Student: The target is a DUF427 domain-containing protein from Oerskovia: MATSWVDRWQLDLDRLRWYPAAQEIRAVRREDPTTLVLRSITARLVWEPWRLLPVYAVPAADVRVPLVEGEHQEGQVRHGLIPHPLHFERHTCGGTELWPGGPDGVPEPGTSATFFRPDDEDLAGHVLVDFQAYDWFAEDQPLAAHPRDPFKRVDVVPSSRHVVVSLGGLLLADTSRAMALTETYLPLRWYVPREDVQWDALTPSTTTSDCAYKGHARYWSLASGDPDGADIGWSYEAPLSDGERVRGYVAFWCERTDLTLDGTQMPRPESLFFPRGRR

The starting minibinder is: MSLFEQYGEEVLEFIEDVQGYDNEEKEQLMLESYPYVVKRAEEIIAESNEEEKENAREVLDELEAKLPGMKSVLSRNFLELFIEDSREFLAES

Co-folded model of the target and the binder:
């Protein structure tokens, strides 16, 4: 029986999972970056049950702001348990909500429960932290989007293969100096040096995105305005560490473009949401 | 609200929740989640009586009507696949 590669994916999400972060982790207030909220050399990455993305947990002693206890929660039960990326305000494990508080023992005005003390015995003495509430650093690197998952890989290698990218017969890129980027579960992406991109075919897009691994992406569309070319390519101009080797390179959606490698037209990659025969 | 209708709302909520991530990470999140999405749809349909199955068909028609308004190709393909798989379960039940 043939199966999709997604059917081979083992998703055991019904348990709380944790892993040592190993790096020094700091968080600061966004509106006042000189105010340290926490600093820890013993932080953990924690996935709550049914969550795809981790948060940091730190020993409570590493938190530099007062913590005000709120209500205890048993964890939320949802029909149709779909693994969601992250809902810090909707914990799936039992624990106590904690507010960053003032000296009078009440939460600071305008704050939410950005900390959580889980009941889980393996996390005794630790608090989970809402990643979205603060600005974060791992060692000296600013973090984006969410804590990095050490079990997801970004691998970049140089290639001298002749890479030609087109869409509807329109040349977008032609290079023998691409970087081949593989990322867990994703098709190989060919990152093309800027000098080998057909810039006359492209126009800047207002679309941006943030990746925890590669950083902030800016996008380009076909200059023609053809909707099939909307946001067809992207670049990381000031990448985070996993994207350093593709700094300033341009990648195109291999699922939406035509790719020739060493003179051979490649089939578009088959994936669950881009099966062969779909454009 | 029927169980399948509640479930359809959770699927739409998931699609909305992933919009904040870049397209590659969004695809990873959808790939990780989809086996659970389809398994739960199959379970709900397998336990449904004929009235509940007809309700599920109506819910799927309503979801299908949302497809043209979706700006993200990835999100549209995710929802389209969910609709196709659920209809297949209904036809087999």
């Amino acid at each position: 029986m043939a199966t999709s590669w997604v059917d081979r994916w083992q998703l055991d999400l019904d348990r709380l999972r944790w892993y040592p972060a190993a790096q020094e982790i700091r968080a600061v207030r966004r509106e006042d970056p000189t105010t340290l909220v926490l600093r820890s050399i013993t932080a953990r990455l924690v996935w709550e049950p049914w969550r795809l993305l981790p948060v940091y947990a730190v020993p409570a002693a590493d938190v530099r702001v007062p913590l005000v206890e709120g209500e205890h929660q048993e964890g939320q039960v949802r029909h149709g348990l779909i693994p969601h990326p992250l809902h810090f305000e909707r914990h799936t494990c039992g624990g106590t909500e904690l507010w960053p508080g003032g000296p009078d023992g009440v939460p600071e005005p305008g704050t939410s429960a950005t900390f959580f003390r889980p009941d889980d015995e393996d996390l005794a003495g630790h608090v989970l932290v809402d990643f979205q509430a603060y600005d974060w650093f791992a060692e000296d690197q600013p973090l984006a989007a969410h804590p990095r998952d050490p079990f997801k890989r970004v691998d970049v290698v140089p290639s001298s293969r002749h890479v030609v990218v087109s869409l509807g017969g329109l040349l977008l890129a032609d290079t023998s100096r691409a970087m081949a980027l593989t990322e867990t579960y994703l098709p190989l992406r060919w990152y093309v040096p800027r000098e080998d991109v057909q810039w006359d075919a492209l126009t800047p897009s207002t679309t941006t995105s943030d990746c925890a691994y590669k950083g902030h992406a800016r996008y380009w569309s076909l200059a023609s305005g053809d909707p099939d070319g909307a946001d067809i390519g992207w670049s990381y101009e000031a990448p985070l560490s996993d994207g350093e080797r593709v700094r300033g390179y341009v990648a195109f959606w291999c699922e939406r473009t035509d790719l020739t490698l060493d003179g051979t037209q490649m089939p578009r990659p088959e994936s669950l949401f881009f099966p062969r025969g779909r454009r | 609200m029927s169980l399948f209708e509640q479930y359809g709302e959770e699927v739409l909520e998931f699609i909305e929740d992933v919009q904040g991530y870049d397209n590659e990470e969004k695809e990873q999140l959808m790939l990780e989640s989809y086996p659970y999405v389809v398994k739960r749809a199959e379970e709900i349909i397998a336990e449904s009586n004929e009235e509940e199955k007809e309700n599920a068909r109506e819910v799927l028609d309503e979801l299908e009507a949302k497809l043209p308004g979706m700006k993200s190709v990835l999100s549209r393909n995710f929802l389209e696949l969910f609709i196709e798989d659920s209809r297949e379960f209904l036809a087999e039940s």

Tutor: All structures and outcomes here are a model's predictions, plausible but not verified by measurement.

Student: The first mutant changes glutamate 13 to tryptophan in helix 1, where the glutamate forms salt bridges with target Arg78 and Arg90. Is that a gain or a loss for binding?

Tutor: A wash, by prediction, so the parent, our best design so far, stays. The tryptophan lies against target His84, His87 and Arg90, perhaps making up in packing what it loses in charge pairing.

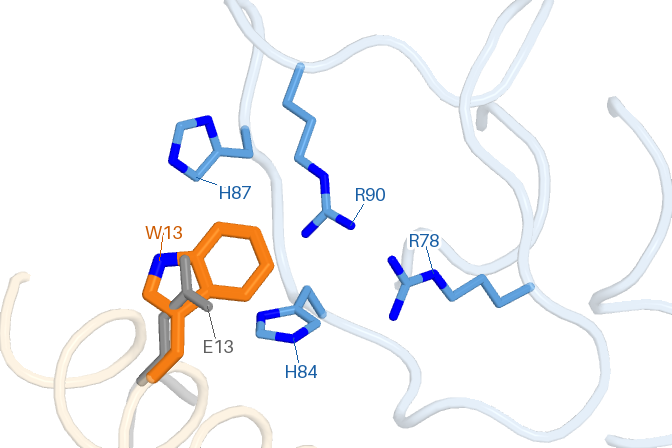
Glutamate 13 (gray) to tryptophan (orange), with target Arg78, His84, His87 and Arg90 in blue. These views use one predicted model apiece and draw its polar contacts as dashes; the text counts only contacts that most of the models share.

Student: Next come aspartate 17 to glycine in helix 1 and aspartate 22 to asparagine in the following loop. Asp17 hydrogen-bonds to target His84, and Asp22 touches target Ser209, Asp210 and Cys211. What is the expected affinity change?

Tutor: A decrease. Gly17 loses the hydrogen bond, while Asn22 gains one to target Tyr236. Glycine may also loosen the helix, but the two effects cannot be separated.

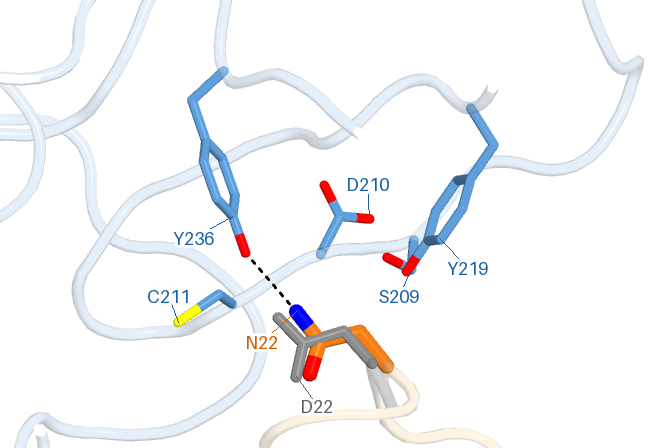
Aspartate 22 to asparagine, with target Ser209, Asp210, Cys211 and Tyr236.

Student: Take proline 35 to isoleucine in helix 2 with asparagine 77 to methionine in helix 4. Pro35 touches target Val6, while Asn77 rests on target Phe273 and hydrogen-bonds to its backbone. Does this mutant outperform the parent?

Tutor: No, predicted binding is on par. Ile35 only grazes the target and Met77 finds no lasting partner, suggesting that the old contacts are dispensable or compensated.

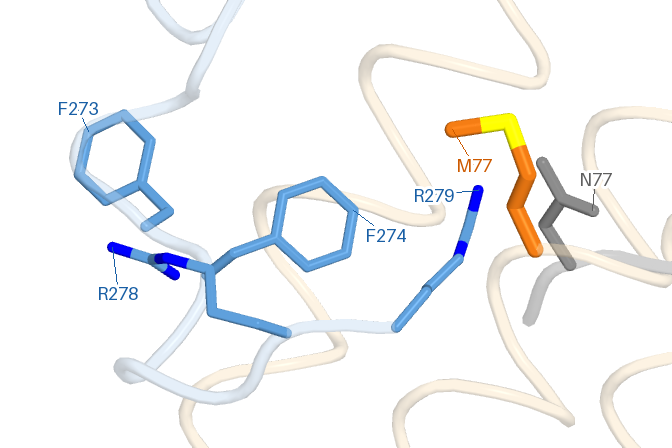
Asparagine 77 to methionine, with target Phe273, Phe274 and Arg278.

Student: In helix 2, Leu31 meets target Leu272 and Phe273. Is leucine 31 to phenylalanine a gain or a loss?

Tutor: Neither, in the model. The ring keeps target Leu272 and trades Phe273 for Tyr185, apparently an even exchange of hydrophobic contacts.

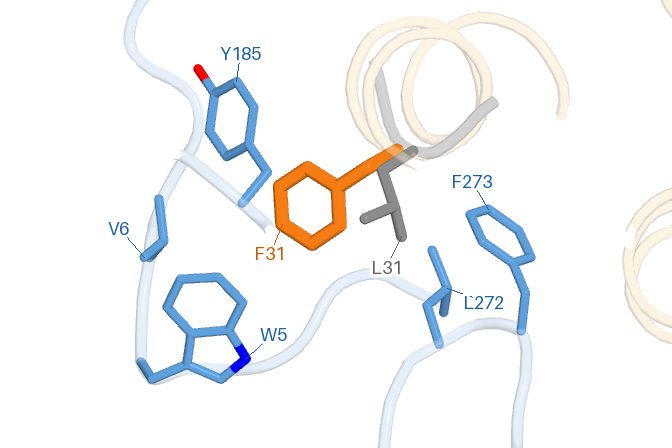
Leucine 31 to phenylalanine, with target Tyr185, Leu272 and Phe273.

Student: Ser33, in the same helix, hydrogen-bonds to the backbone of target Pro83. How should serine 33 to alanine change affinity?

Tutor: An increase is predicted, and this mutant becomes the parent. Alanine gives up the bond and just brushes target Leu52 and Pro83. These nonpolar surroundings probably suit it better than a hydroxyl, and alanine also favors helices.

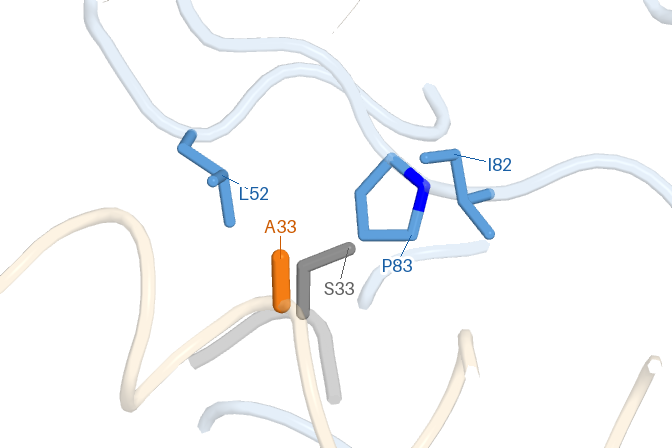
Serine 33 to alanine, with target Leu52, Ile82 and Pro83.

Student: In this parent, Asp17 hydrogen-bonds to target His84 and His87. Is it fair to say that aspartate 17 to leucine does better?

Tutor: No, it is predicted to underperform. Leucine still touches both histidines and target Pro85, but cannot make those bonds, so polar pairing seems to matter here.

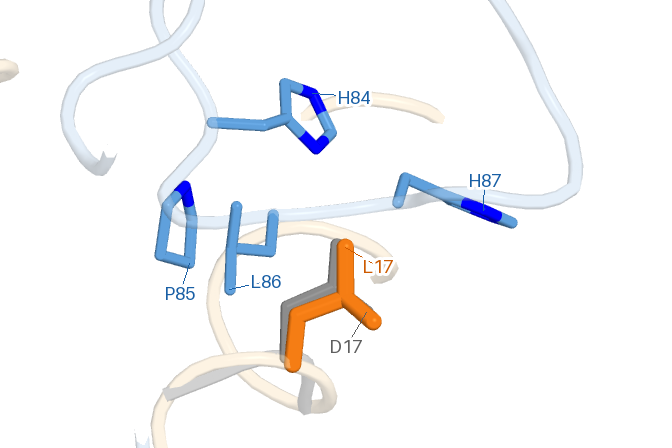
Aspartate 17 to leucine, with target His84, Pro85 and His87.

Student: Phe78, in helix 4, leans on target Phe273. Does phenylalanine 78 to tyrosine help or hurt?

Tutor: Seemingly neither. The modelled ring keeps that contact, and the added hydroxyl finds no evident target partner.

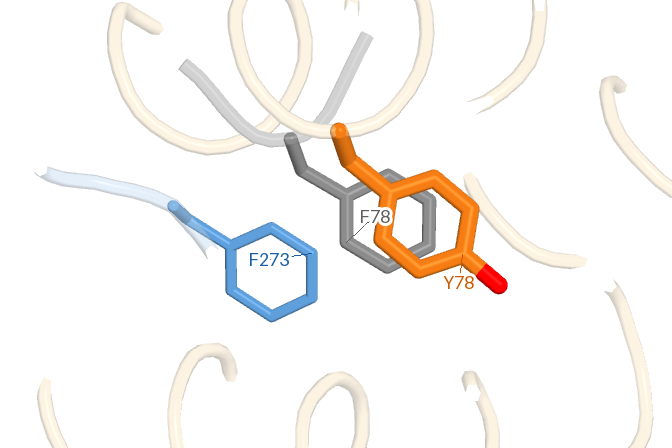
Phenylalanine 78 to tyrosine, with target Phe273.

Student: The binder's loop residue Asp22 now touches target Ser209 and Cys211 and hydrogen-bonds to Tyr236. What affinity change is expected from aspartate 22 to glutamate?

Tutor: None to speak of. The longer side chain keeps only Ser209 of those partners, so retaining the charge may count for more than the exact fit.

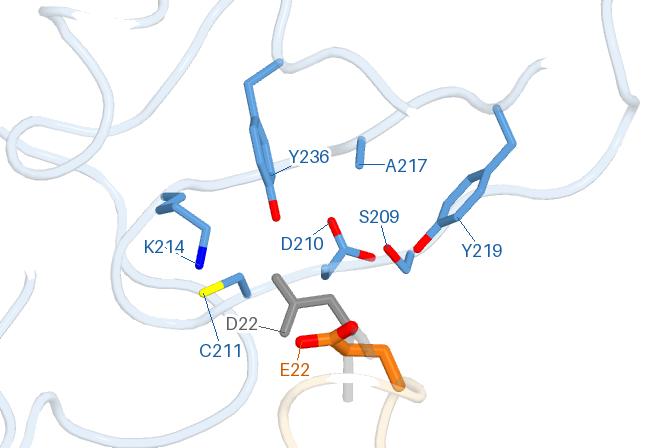
Aspartate 22 to glutamate, with target Ser209, Cys211, Lys214 and Tyr236.

Student: Consider glutamate 10 to serine with leucine 81 to serine. In helix 1, Glu10 pairs with target Arg78, touches Ile82 and hydrogen-bonds to His84. In helix 4, binder Leu81 meets target Leu272 and Phe273. Does the mutant beat the parent?

Tutor: No, the prediction puts them level. Ser10 keeps only target Ile82, and Ser81 touches target Phe274. The contacts do not explain why the losses cost so little.

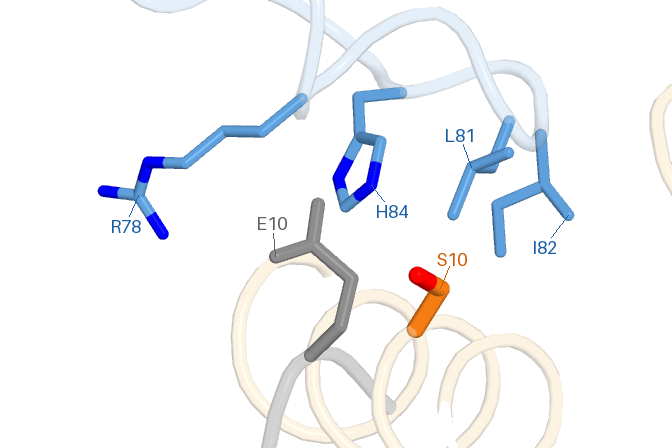
Glutamate 10 to serine, with target Arg78, Ile82 and His84.

Student: Glu32, in helix 2, lies against target Leu52 and Tyr185 and forms a salt bridge with Lys152. Is glutamate 32 to phenylalanine a gain or a loss?

Tutor: A predicted loss. The ring adds contacts with target Val6 and Trp9 but forfeits the salt bridge. Its rigid bulk may fit this site poorly.

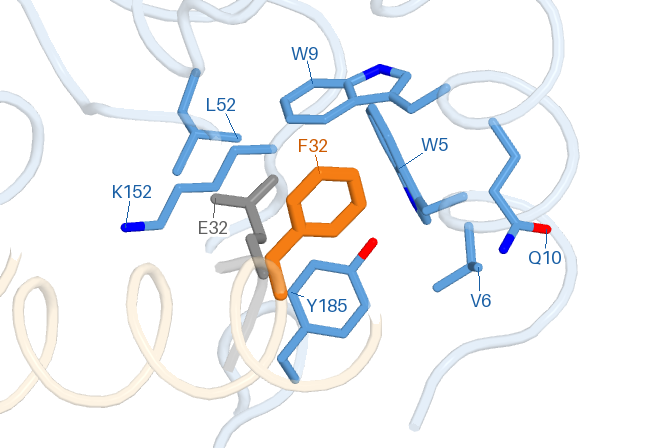
Glutamate 32 to phenylalanine, with target Val6, Trp9, Leu52, Lys152 and Tyr185.

Student: Now glutamate 10 to arginine comes with glutamate 27 to lysine. Glu10 pairs with target Arg78, while Glu27, in helix 2, pairs with target Arg189, touches Leu186 and sits near Glu255. What should happen to affinity?

Tutor: A large predicted decrease. The model cannot place the binder reliably, so there are no new contacts to read. Repulsion from the target's arginines is a plausible cause, though neither edit can be blamed alone.

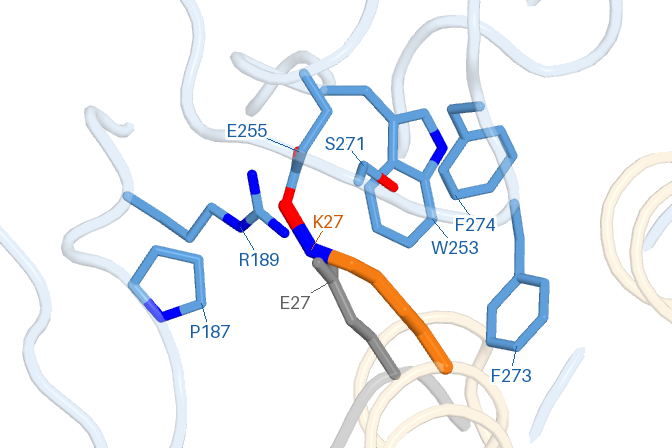
Glutamate 27 to lysine, with target Arg189, Glu255 and Ser271.

Student: Another mutant combines glycine 20 to proline in the loop with glutamate 24 to aspartate in helix 2. Gly20 grazes target Asp210. Glu24 bridges to target Arg189 and Lys214, hydrogen-bonds to Tyr191 and touches Leu186 and Trp234. Does it outperform the parent?

Tutor: Yes, in the prediction, and both edits are carried forward. Asp24 keeps both salt bridges but loses target Tyr191 and Trp234, while Pro20 stays by target Asp210. Proline may stiffen the loop, or the shorter acid may fit better, but the credit cannot be divided.

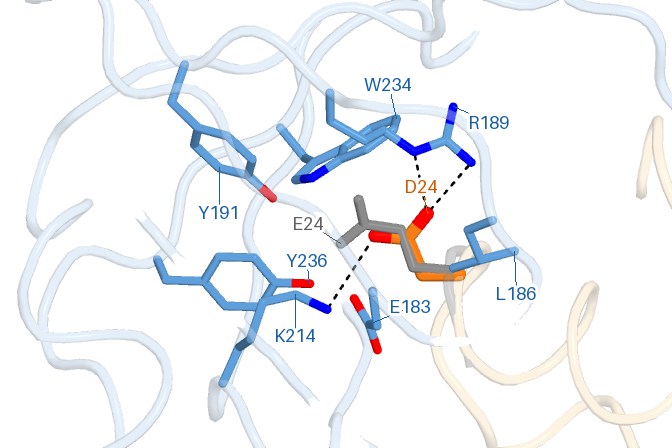
Glutamate 24 to aspartate, with target Arg189, Tyr191, Lys214 and Trp234.

Student: Tyr7, in helix 1, rests on target Ile82. Does binding gain or lose from tyrosine 7 to leucine?

Tutor: It is predicted to gain, making this the parent. Leu7 settles against target Leu81, which also gains a contact with binder Gln6 and a backbone hydrogen bond with binder Glu10. The smaller side chain may let the helix sit better against this target loop.

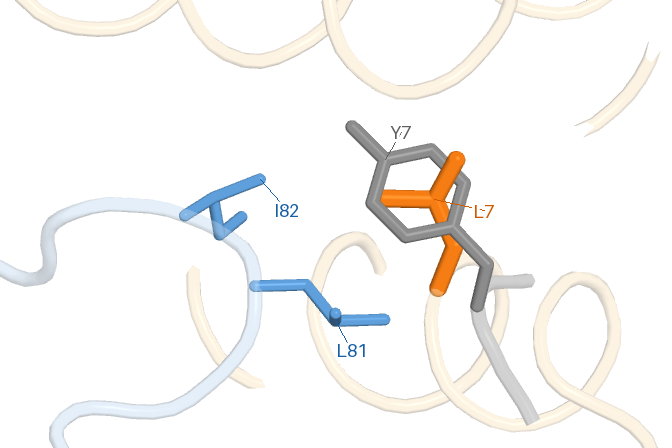
Tyrosine 7 to leucine, with target Leu81 and Ile82.

Student: Binder Ala33 lightly touches target Leu52 and Pro83. What is the expected affinity change for alanine 33 to valine?

Tutor: Essentially none, so alanine stays. Valine packs against target Ile82 and Pro83, while binder Asp17 loses its bond to target His84. Either small nonpolar residue seems acceptable.

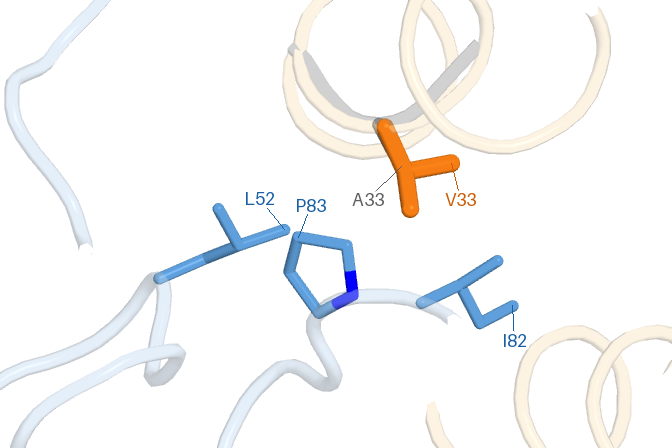
Alanine 33 to valine, with target Leu52, Ile82 and Pro83.

Student: Binder Glu32 still meets target Leu52, Tyr185 and Lys152. Does glutamate 32 to methionine improve on the parent?

Tutor: No, computed binding is comparable. Methionine keeps the packing without the salt bridge to Lys152. That suggests phenylalanine suffers from its shape more than from the missing charge.

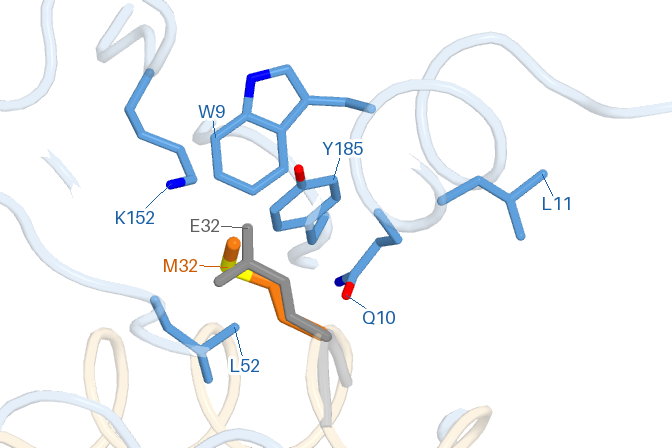
Glutamate 32 to methionine, with target Leu52, Lys152 and Tyr185.

Student: Binder Asp22 now forms a salt bridge with target Lys214 and hydrogen bonds with Tyr236 and the Asp210 backbone. Is aspartate 22 to lysine a gain or a loss?

Tutor: A loss, the model says. Lysine touches only target Ser209, and binder Pro20 also loses its backbone bond to target Asp210. A positive charge near target Lys214 probably unsettles the loop.

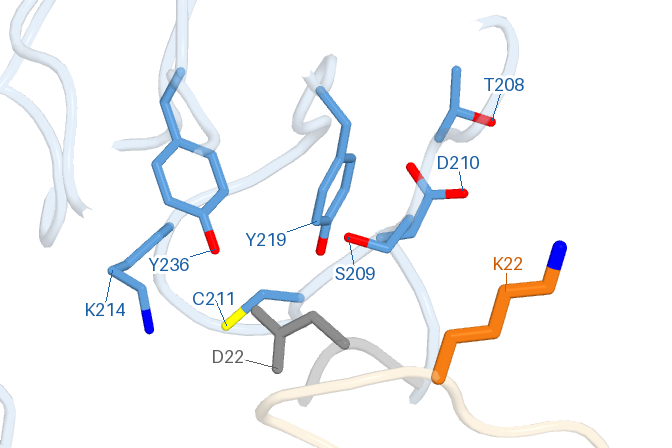
Aspartate 22 to lysine, with target Ser209, Asp210, Lys214 and Tyr236.

Student: Which design is best overall?

Tutor: The one carrying tyrosine 7 to leucine, glycine 20 to proline, glutamate 24 to aspartate and serine 33 to alanine. It is predicted to bind far better than the start: MSLFEQLGEEVLEFIEDVQPYDNDEKEQLMLEAYPYVVKRAEEIIAESNEEEKENAREVLDELEAKLPGMKSVLSRNFLELFIEDSREFLAES

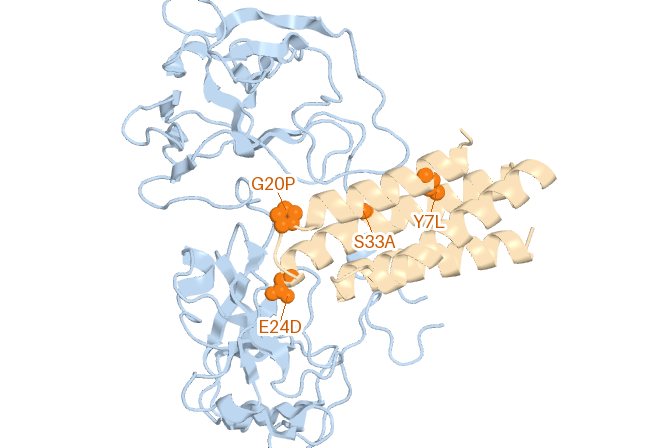
The final complex, with the target pale blue, the binder pale orange and the changed side chains as orange spheres.

Student: What does this target want from a binder?

Tutor: The predictions favor acids at binder positions 22, 24 and 27, facing target Lys214 and Arg189, and an aspartate at 17 to bond with target His84 and His87. They favor leucine at 7 and a small nonpolar residue at 33, beside the target loop from Leu81 to Pro83. Binder Pro20 and Asp24 are supported as a pair. Hydrophobic side chains at binder positions 30, 31, 34, 74 and 78 surround target Phe273, though enlarging those at 31 and 78 brings no predicted gain.

The predictions argue against leucine at 17, lysine at 22, phenylalanine at 32 and glycine at 17 combined with asparagine at 22. Above all, they disfavor making positions 10 and 27 both positive.